Mutating a minibinder against a bacterial ThiS family protein

The binder covers a largely hydrophobic patch of a bacterial ThiS family protein, where the face of a small sheet meets a short helix and nearby loops. Aromatic and aliphatic side chains fill the middle of this surface, and polar groups line its rim. The binder has 91 residues and lays its second and third helices across the patch.

Target sequence: MLGRNERMVVNVRLFGILAILAGERMVAFEMESGATLGDVITGLGKRFGREFVDRIFRIPGEMHSYCQVFVNDAQVNDLDVELKCNGSPAEVGIILLMASEGG

Starting binder sequence: MPLTLAEELRRQKEAKEMEIRYIRKVLKAKSKKEVNKIMIDLFKAYMRKEFTYKEMLQHQDFNVAYVEYKDKNESVDKFKKKLKKILKKLE

In silico complex, binder last:
Amino acid sequence: MLGRNERMVVNVRLFGILAILAGERMVAFEMESGATLGDVITGLGKRFGREFVDRIFRIPGEMHSYCQVFVNDAQVNDLDVELKCNGSPAEVGIILLMASEGG
Amino acid sequence: MPLTLAEELRRQKEAKEMEIRYIRKVLKAKSKKEVNKIMIDLFKAYMRKEFTYKEMLQHQDFNVAYVEYKDKNESVDKFKKKLKKILKKLE
């Protein structure tokens, strides 16, 4: 087990249609220190499938404008943002402002 | 956890009052920066209050107007014009 980096917990809270698609409102990941928002969303995609990921990404590497992401209460638009865990889990909130086609 | 009918009705009323309040805040804003700040605060409130899917649908016209404003790089005045129409339906 030597050689593993420090581990961190990331709590992801899902709202609206994302919670419905996932069947869960809260998801926890154990990730290596230095994990980015993009790594978390990749993990969500592996867990919940392509339909879930397609609600977040407009094209690879670019989120839909109606997808709002908050990391520790700060709005984040950059997938390369490193998640910080300073004695407690990192908190990620993902909310879609509208259905995928604008209603 | 399912809401009781009374809790659902209370939250429906609060969601409507919140929509009116935030629309009025945007109508007083003078710049895109101010509008963006107000909308970010609204989205944080959605998370803090754990808005249900139904409650998000109550705000859908407001949020669609905002997404169009951002996607099409619309003026603050054009966004406000859409919001005045939405507010009229609510009042």
């Amino acid at each position: 087990m030597l050689g593993r980096n420090e581990r961190m917990v990331v709590n992801v809270r899902l709202f609206g249609i994302l919670a419905i698609l996932a069947g869960e409102r809260m998801v926890a990941f154990e990730m290596e220190s230095g994990a980015t928002l993009g790594d978390v969303i990749t993990g969500l995609g592996k867990r919940f499938g392509r339909e879930f990921v397609d609600r977040i990404f407009r094209i690879p590497g670019e989120m839909h404008s109606y997808c709002q992401v908050f990391v520790n209460d700060a709005q984040v638009n950059d997938l390369d943002v490193e998640l910080k865990c300073n004695g407690s889990p990192a908190e990620v909130g993902i909310i879609l402002l509208m259905a995928s086609e604008g209603g | 956890m399912p809401l009781t009918l009374a809790e659902e009705l209370r939250r429906q009323k609060e969601a409507k009052e919140m929509e009116i309040r935030y629309i009025r805040k945007v109508l007083k804003a003078k710049s895109k920066k101010e509008v963006n700040k107000i909308m970010i605060d609204l989205f944080k409130a959605y998370m803090r209050k754990e808005f249900t899917y139904k409650e998000m649908l109550q705000h859908q016209d407001f949020n669609v107007a905002y997404v169009e404003y951002k996607d099409k790089n619309e003026s603050v005045d054009k966004f406000k014009k859409k919001l005045k129409k939405i507010l009229k339906k609510l009042e």

All structures here are computed, and every change in binding is a prediction, not a measurement. At each step a script mutates the incumbent, meaning the best design so far, and the variant is compared with it.

At the outset, the binder's second helix sets Ile40, Phe43, Lys44 and Met47 around target Phe70, with Tyr46 against target Ile95. From the third helix, Tyr53 meets target Gly16, Ile17 and Ile20, while Asn63, Val64, Tyr66 and Val67 gather around target Leu97 and Met98. Hydrogen bonds join binder Lys44 to the backbone of target Asp73, and binder Asp71 to target Ser65.

Step 1 is p.Ile40Leu, and the modelled interaction gets weaker. Leucine meets target Phe70 and Gln75 just as isoleucine does. The shift is in the third helix, where target Met98 leaves binder Val64 and Val67 for Tyr53, Met56 and Gln60. The two side chains are isomers, so the position of the branch may matter to how the binder sits. The starting design remains the incumbent.

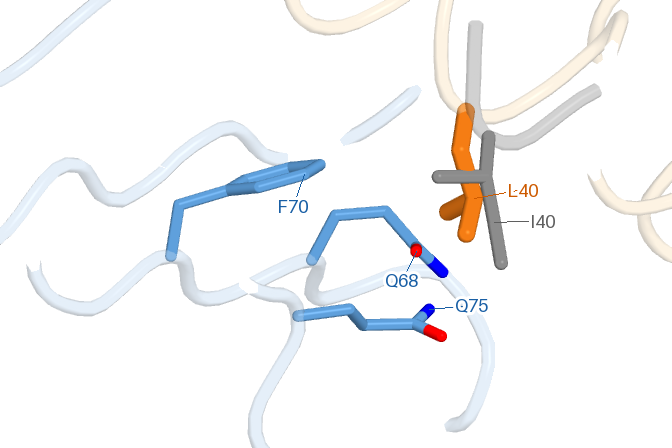
The p.Ile40Leu site with target Gln68, Phe70 and Gln75, showing the old side chain in gray, the new one in orange and target residues in blue. The close-ups each come from a single predicted structure, whose polar contacts are dashed; the text follows the consensus of the predictions, so the two can differ.

Step 2, p.Met47Tyr, leaves the modelled interaction much weaker. Methionine in the second helix lies among target Phe15, Phe70 and Gly93. Tyrosine keeps Phe15 and Gly93 and reaches Arg13, but loses Phe70. A flexible chain can probably settle between the two phenylalanines in a way that a rigid ring cannot. Met47 stays.

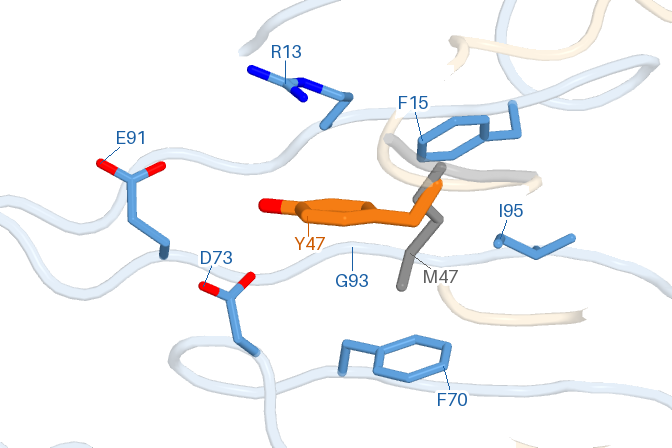
Binder p.Met47Tyr among target Arg13, Phe15, Phe70, Asp73, Glu91, Gly93 and Ile95.

With p.Glu50Trp in step 3, the modelled interaction gets stronger. Glutamate, in the loop between the two helices, only grazes target Arg13 and Phe15. Tryptophan lies against target Arg13, Arg25 and Met26, and its backbone hydrogen bonds to Arg25. The backbone of binder Met47 also gains a hydrogen bond to Arg13, although contacts lapse between Met47 and target Gly93 and between Val64 and target Met98. A broad indole suits the flat guanidinium groups and long stems of arginines, which plausibly explains the gain. This variant becomes the incumbent.

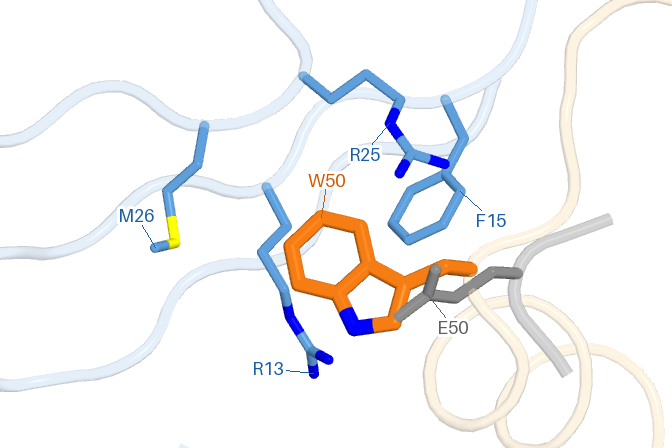
Binder p.Glu50Trp beside target Arg13, Phe15, Arg25 and Met26.

Step 4 makes p.Thr52Val in the same loop, and the modelled interaction weakens sharply. Either residue only brushes target Arg25, but the neighbours change. Binder Trp50 picks up target Phe15 and loses its backbone bond to Arg25, while Tyr53 comes away from target Gly16 and Ile17. Valine has threonine's shape without its hydroxyl, which may be needed to cap the third helix and hold the loop in place. Thr52 is kept.

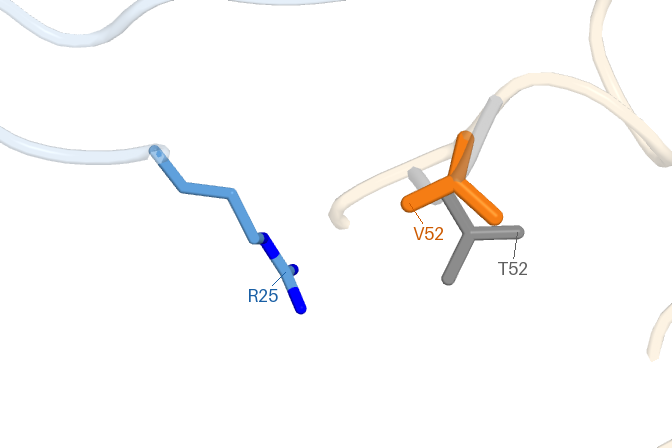
Binder p.Thr52Val near target Arg25.

A much weaker modelled interaction follows p.Asp71Ser in step 5. Aspartate in the third helix hydrogen bonds to target Ser65. The serine variant cannot be placed reliably on the target, so its contacts are unknown. A shorter, uncharged side chain may fail to sustain that bond. The incumbent stands.

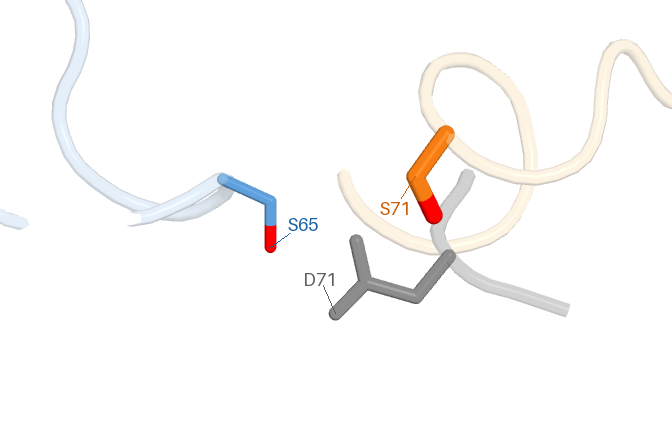
Binder p.Asp71Ser and target Ser65.

In step 6, p.Tyr53Phe makes the modelled interaction far weaker. Both rings touch target Gly16, Ile17, Ile20 and Ala99. Elsewhere, binder Asn63 gains a hydrogen bond to the backbone of target Leu97, while Met47 loses its bond to target Arg13 and Val67 loses target Met98. Only a hydroxyl has been removed, and the local contacts do not explain so large a cost. Tyr53 remains.

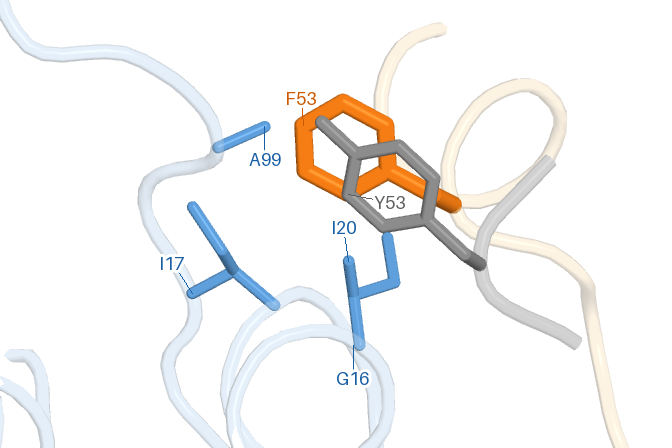
Binder p.Tyr53Phe with target Gly16, Ile17, Ile20 and Ala99.

Step 7 introduces p.Val67Tyr, and the modelled interaction gets much weaker. Valine in the third helix nestles against target Tyr66, Leu97 and Met98. With tyrosine, the position of the binder becomes uncertain. The ring may be too large for the space those residues leave, and the mutation is dropped.

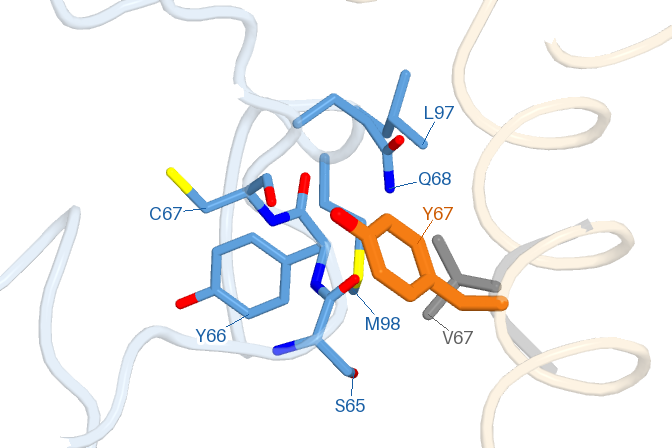
Binder p.Val67Tyr, laid onto the earlier design's pose, with target Ser65, Tyr66, Cys67, Gln68, Leu97 and Met98.

Step 8 puts p.Val67Met at the same position and also weakens the modelled interaction greatly. Again there is no trustworthy arrangement to compare with valine's fit against target Tyr66, Leu97 and Met98. Methionine is hydrophobic and flexible, so those qualities seem insufficient here. Both replacements are longer than valine, suggesting a shallow space. Val67 is retained.

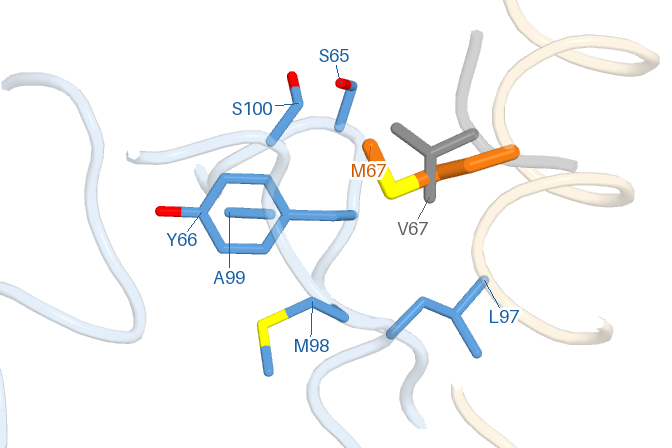
Binder p.Val67Met with target Ser65, Tyr66, Leu97, Met98, Ala99 and Ser100.

For p.Ile40Tyr, step 9, the modelled interaction is far weaker. Isoleucine rests on target Phe70 and Gln75, whereas the tyrosine variant has no dependable placement. If even leucine is a poorer fit here, a bulky ring may well crowd the site. The incumbent is unchanged.

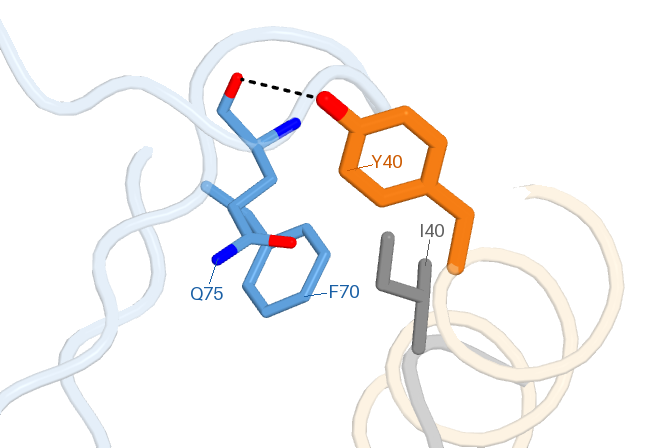
Binder p.Ile40Tyr next to target Phe70 and Gln75.

Step 10 is p.Tyr46Lys, which greatly weakens the modelled interaction. The tyrosine in the second helix covers target Ile95, and with lysine the binder's position is in doubt. The likely cost is that a flexible, charged chain replaces a broad ring over a hydrophobic strand residue. Tyr46 stays.

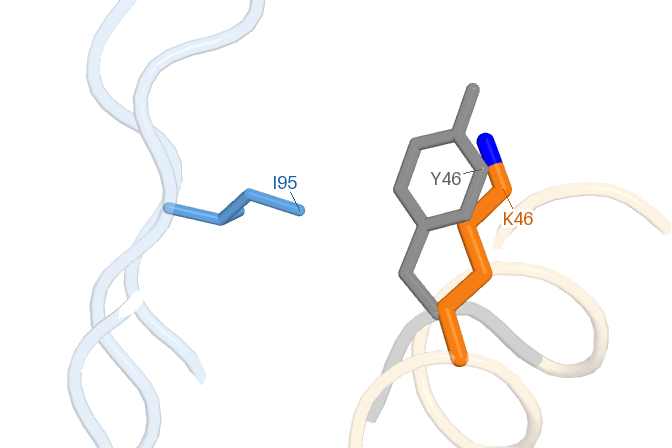
Binder p.Tyr46Lys and target Ile95.

The mutation in step 11 is p.Ile40Glu, and the modelled interaction is much weaker. No reliable complex emerges to show what becomes of the contacts with target Phe70 and Gln75. A carboxylate is costly to strip of water and would be a poor partner for the face of a phenylalanine ring. The variant is set aside.

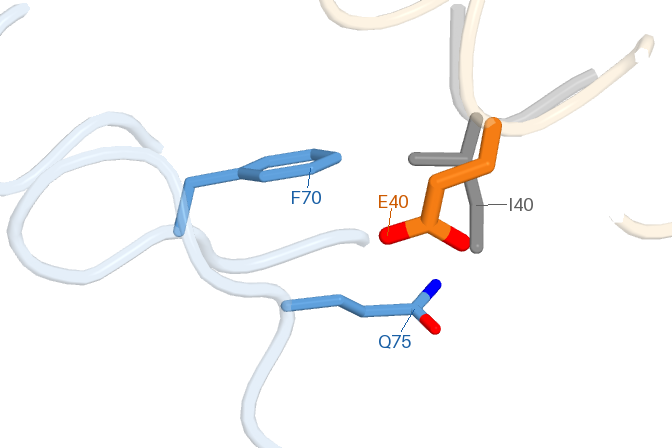
Binder p.Ile40Glu, laid onto the earlier design's pose, with target Phe70 and Gln75.

Step 12 brings p.Gln60Trp, and the modelled interaction strengthens. Glutamine in the third helix hydrogen bonds to the backbone of target Ala99. Tryptophan gives up that bond and lies across target Met98 and Ala99, while binder Met47 regains target Gly93. Covering nonpolar surface on this loop appears to be worth more than an exposed hydrogen bond that water can replace. The new incumbent carries both Trp50 and Trp60.

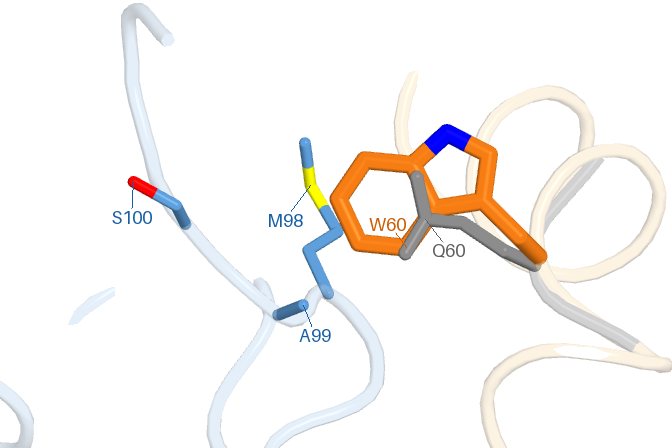
Binder p.Gln60Trp beside target Met98, Ala99 and Ser100.

After p.Leu57Asn in step 13, the modelled interaction is far weaker. Leucine in the third helix has no persistent contact with the target, and asparagine only skims target Ala99. Binder Tyr53 gains contact with target Glu101, including a hydrogen bond to its backbone, and Trp50 gains target Phe15, but Met47 loses its bond to target Arg13. Asparagine favors helices less than leucine does, so the cost may arise within the binder. Leu57 is kept.

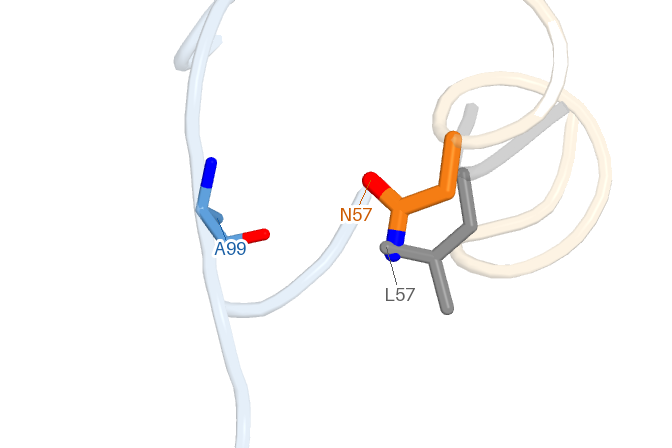
Binder p.Leu57Asn near target Ala99.

Step 14, p.Val64Ile, leaves the modelled interaction about the same. Valine in the third helix sits against target Met98 in the incumbent. Isoleucine touches it only lightly, and binder Tyr46 loses target Ile95. The position seems to tolerate an extra carbon without profiting from it, so the incumbent keeps valine.

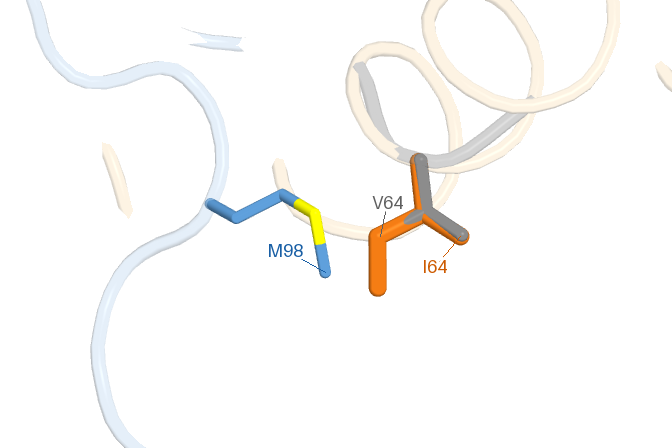
Binder p.Val64Ile and target Met98.

In step 15 the mutation is p.Trp50Gln, and the modelled interaction becomes much weaker. Tryptophan's hold on target Arg13, Arg25 and Met26, including the backbone bond to Arg25, gives way to glancing contacts with Arg13, Phe15 and Arg25. The binder shifts, Met47 loses its bond to target Arg13, and Val67 loses target Leu97. Glutamine engages as loosely as the original glutamate, suggesting that the gain in step 3 comes from the ring and not merely from removing a charge. Trp50 stays.

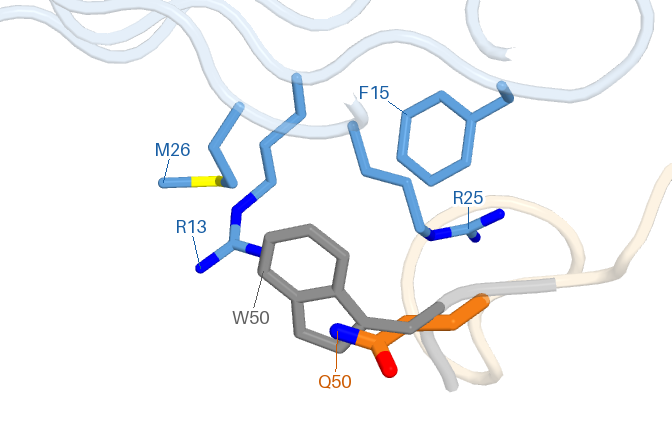
Binder p.Trp50Gln with target Arg13, Phe15, Arg25 and Met26.

Step 16 makes p.Trp60Tyr, and the modelled interaction gets weaker. Tyrosine still meets target Met98 but no longer covers Ala99. The larger indole probably spans this stretch of loop better than a single ring can. The incumbent retains Trp60.

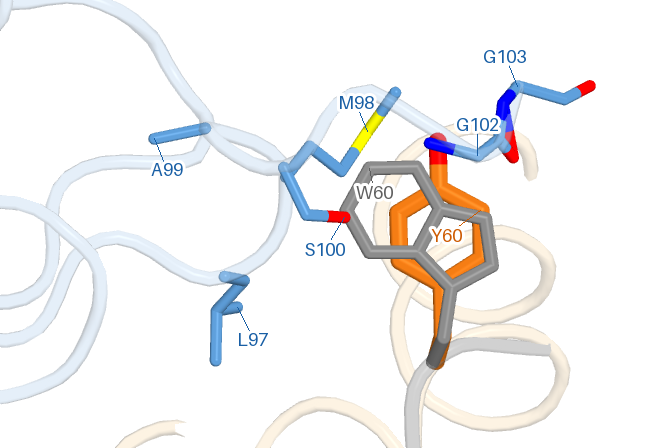
Binder p.Trp60Tyr with target Leu97, Met98, Ala99, Ser100, Gly102 and Gly103.

With p.Ile40Lys in step 17, the modelled interaction weakens greatly. Lysine keeps target Gln75 but loses Phe70, and binder Lys44 loses its hydrogen bond to the backbone of target Asp73. Together with the leucine, tyrosine and glutamate variants, this points to a need for a compact hydrophobic side chain branched close to the backbone. Ile40 remains.

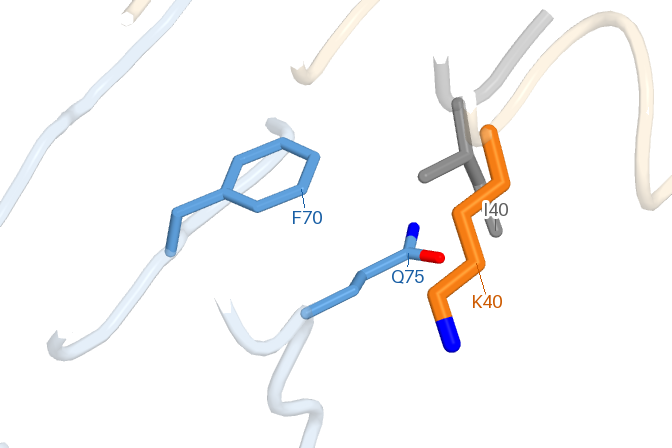
Binder p.Ile40Lys next to target Phe70 and Gln75.

The best design overall is the incumbent from step 12, p.Glu50Trp/p.Gln60Trp. Its modelled interaction is stronger than that of the starting design, and its interface is predicted with confidence.

Final binder sequence: MPLTLAEELRRQKEAKEMEIRYIRKVLKAKSKKEVNKIMIDLFKAYMRKWFTYKEMLQHWDFNVAYVEYKDKNESVDKFKKKLKKILKKLE

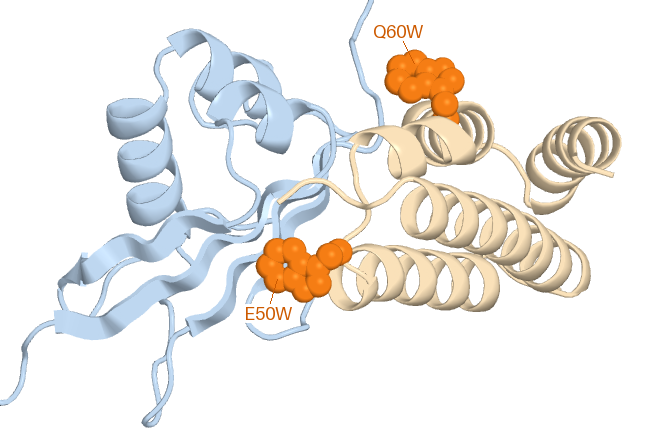
The whole final complex, with the target in pale blue, the binder in pale orange and the side chains of p.Glu50Trp/p.Gln60Trp as orange spheres.

For this target, the predictions favor a closely fitted hydrophobic center. On the binder, that means isoleucine at position 40 against target Phe70 and Gln75, flexible methionine at 47 between target Phe15 and Phe70, and tyrosine at 46 over target Ile95. It also means tyrosine, hydroxyl included, at 53 beside target Ile17 and Ile20, and a small valine at 67 against target Tyr66, Leu97 and Met98. Position 64 accepts valine or isoleucine. Binder Phe43, Asn63 and Tyr66 all meet target Leu97, though their preferences are untested.

At the edges, the predictions favor tryptophan at binder position 50, against target Arg13, Arg25 and Met26, and at 60, across target Met98 and Ala99. They also favor keeping binder Asp71 for its hydrogen bond to target Ser65, while untested Lys44 supplies a bond to the backbone of target Asp73. The changes to avoid are charge at binder positions 40 and 46, aromatic bulk at 40 and 47, longer side chains at 67 and smaller ones at 50 and 60. Binder Thr52 and Leu57 are also best preserved, since replacing either is predicted to cost a great deal even though they have little direct contact with the target.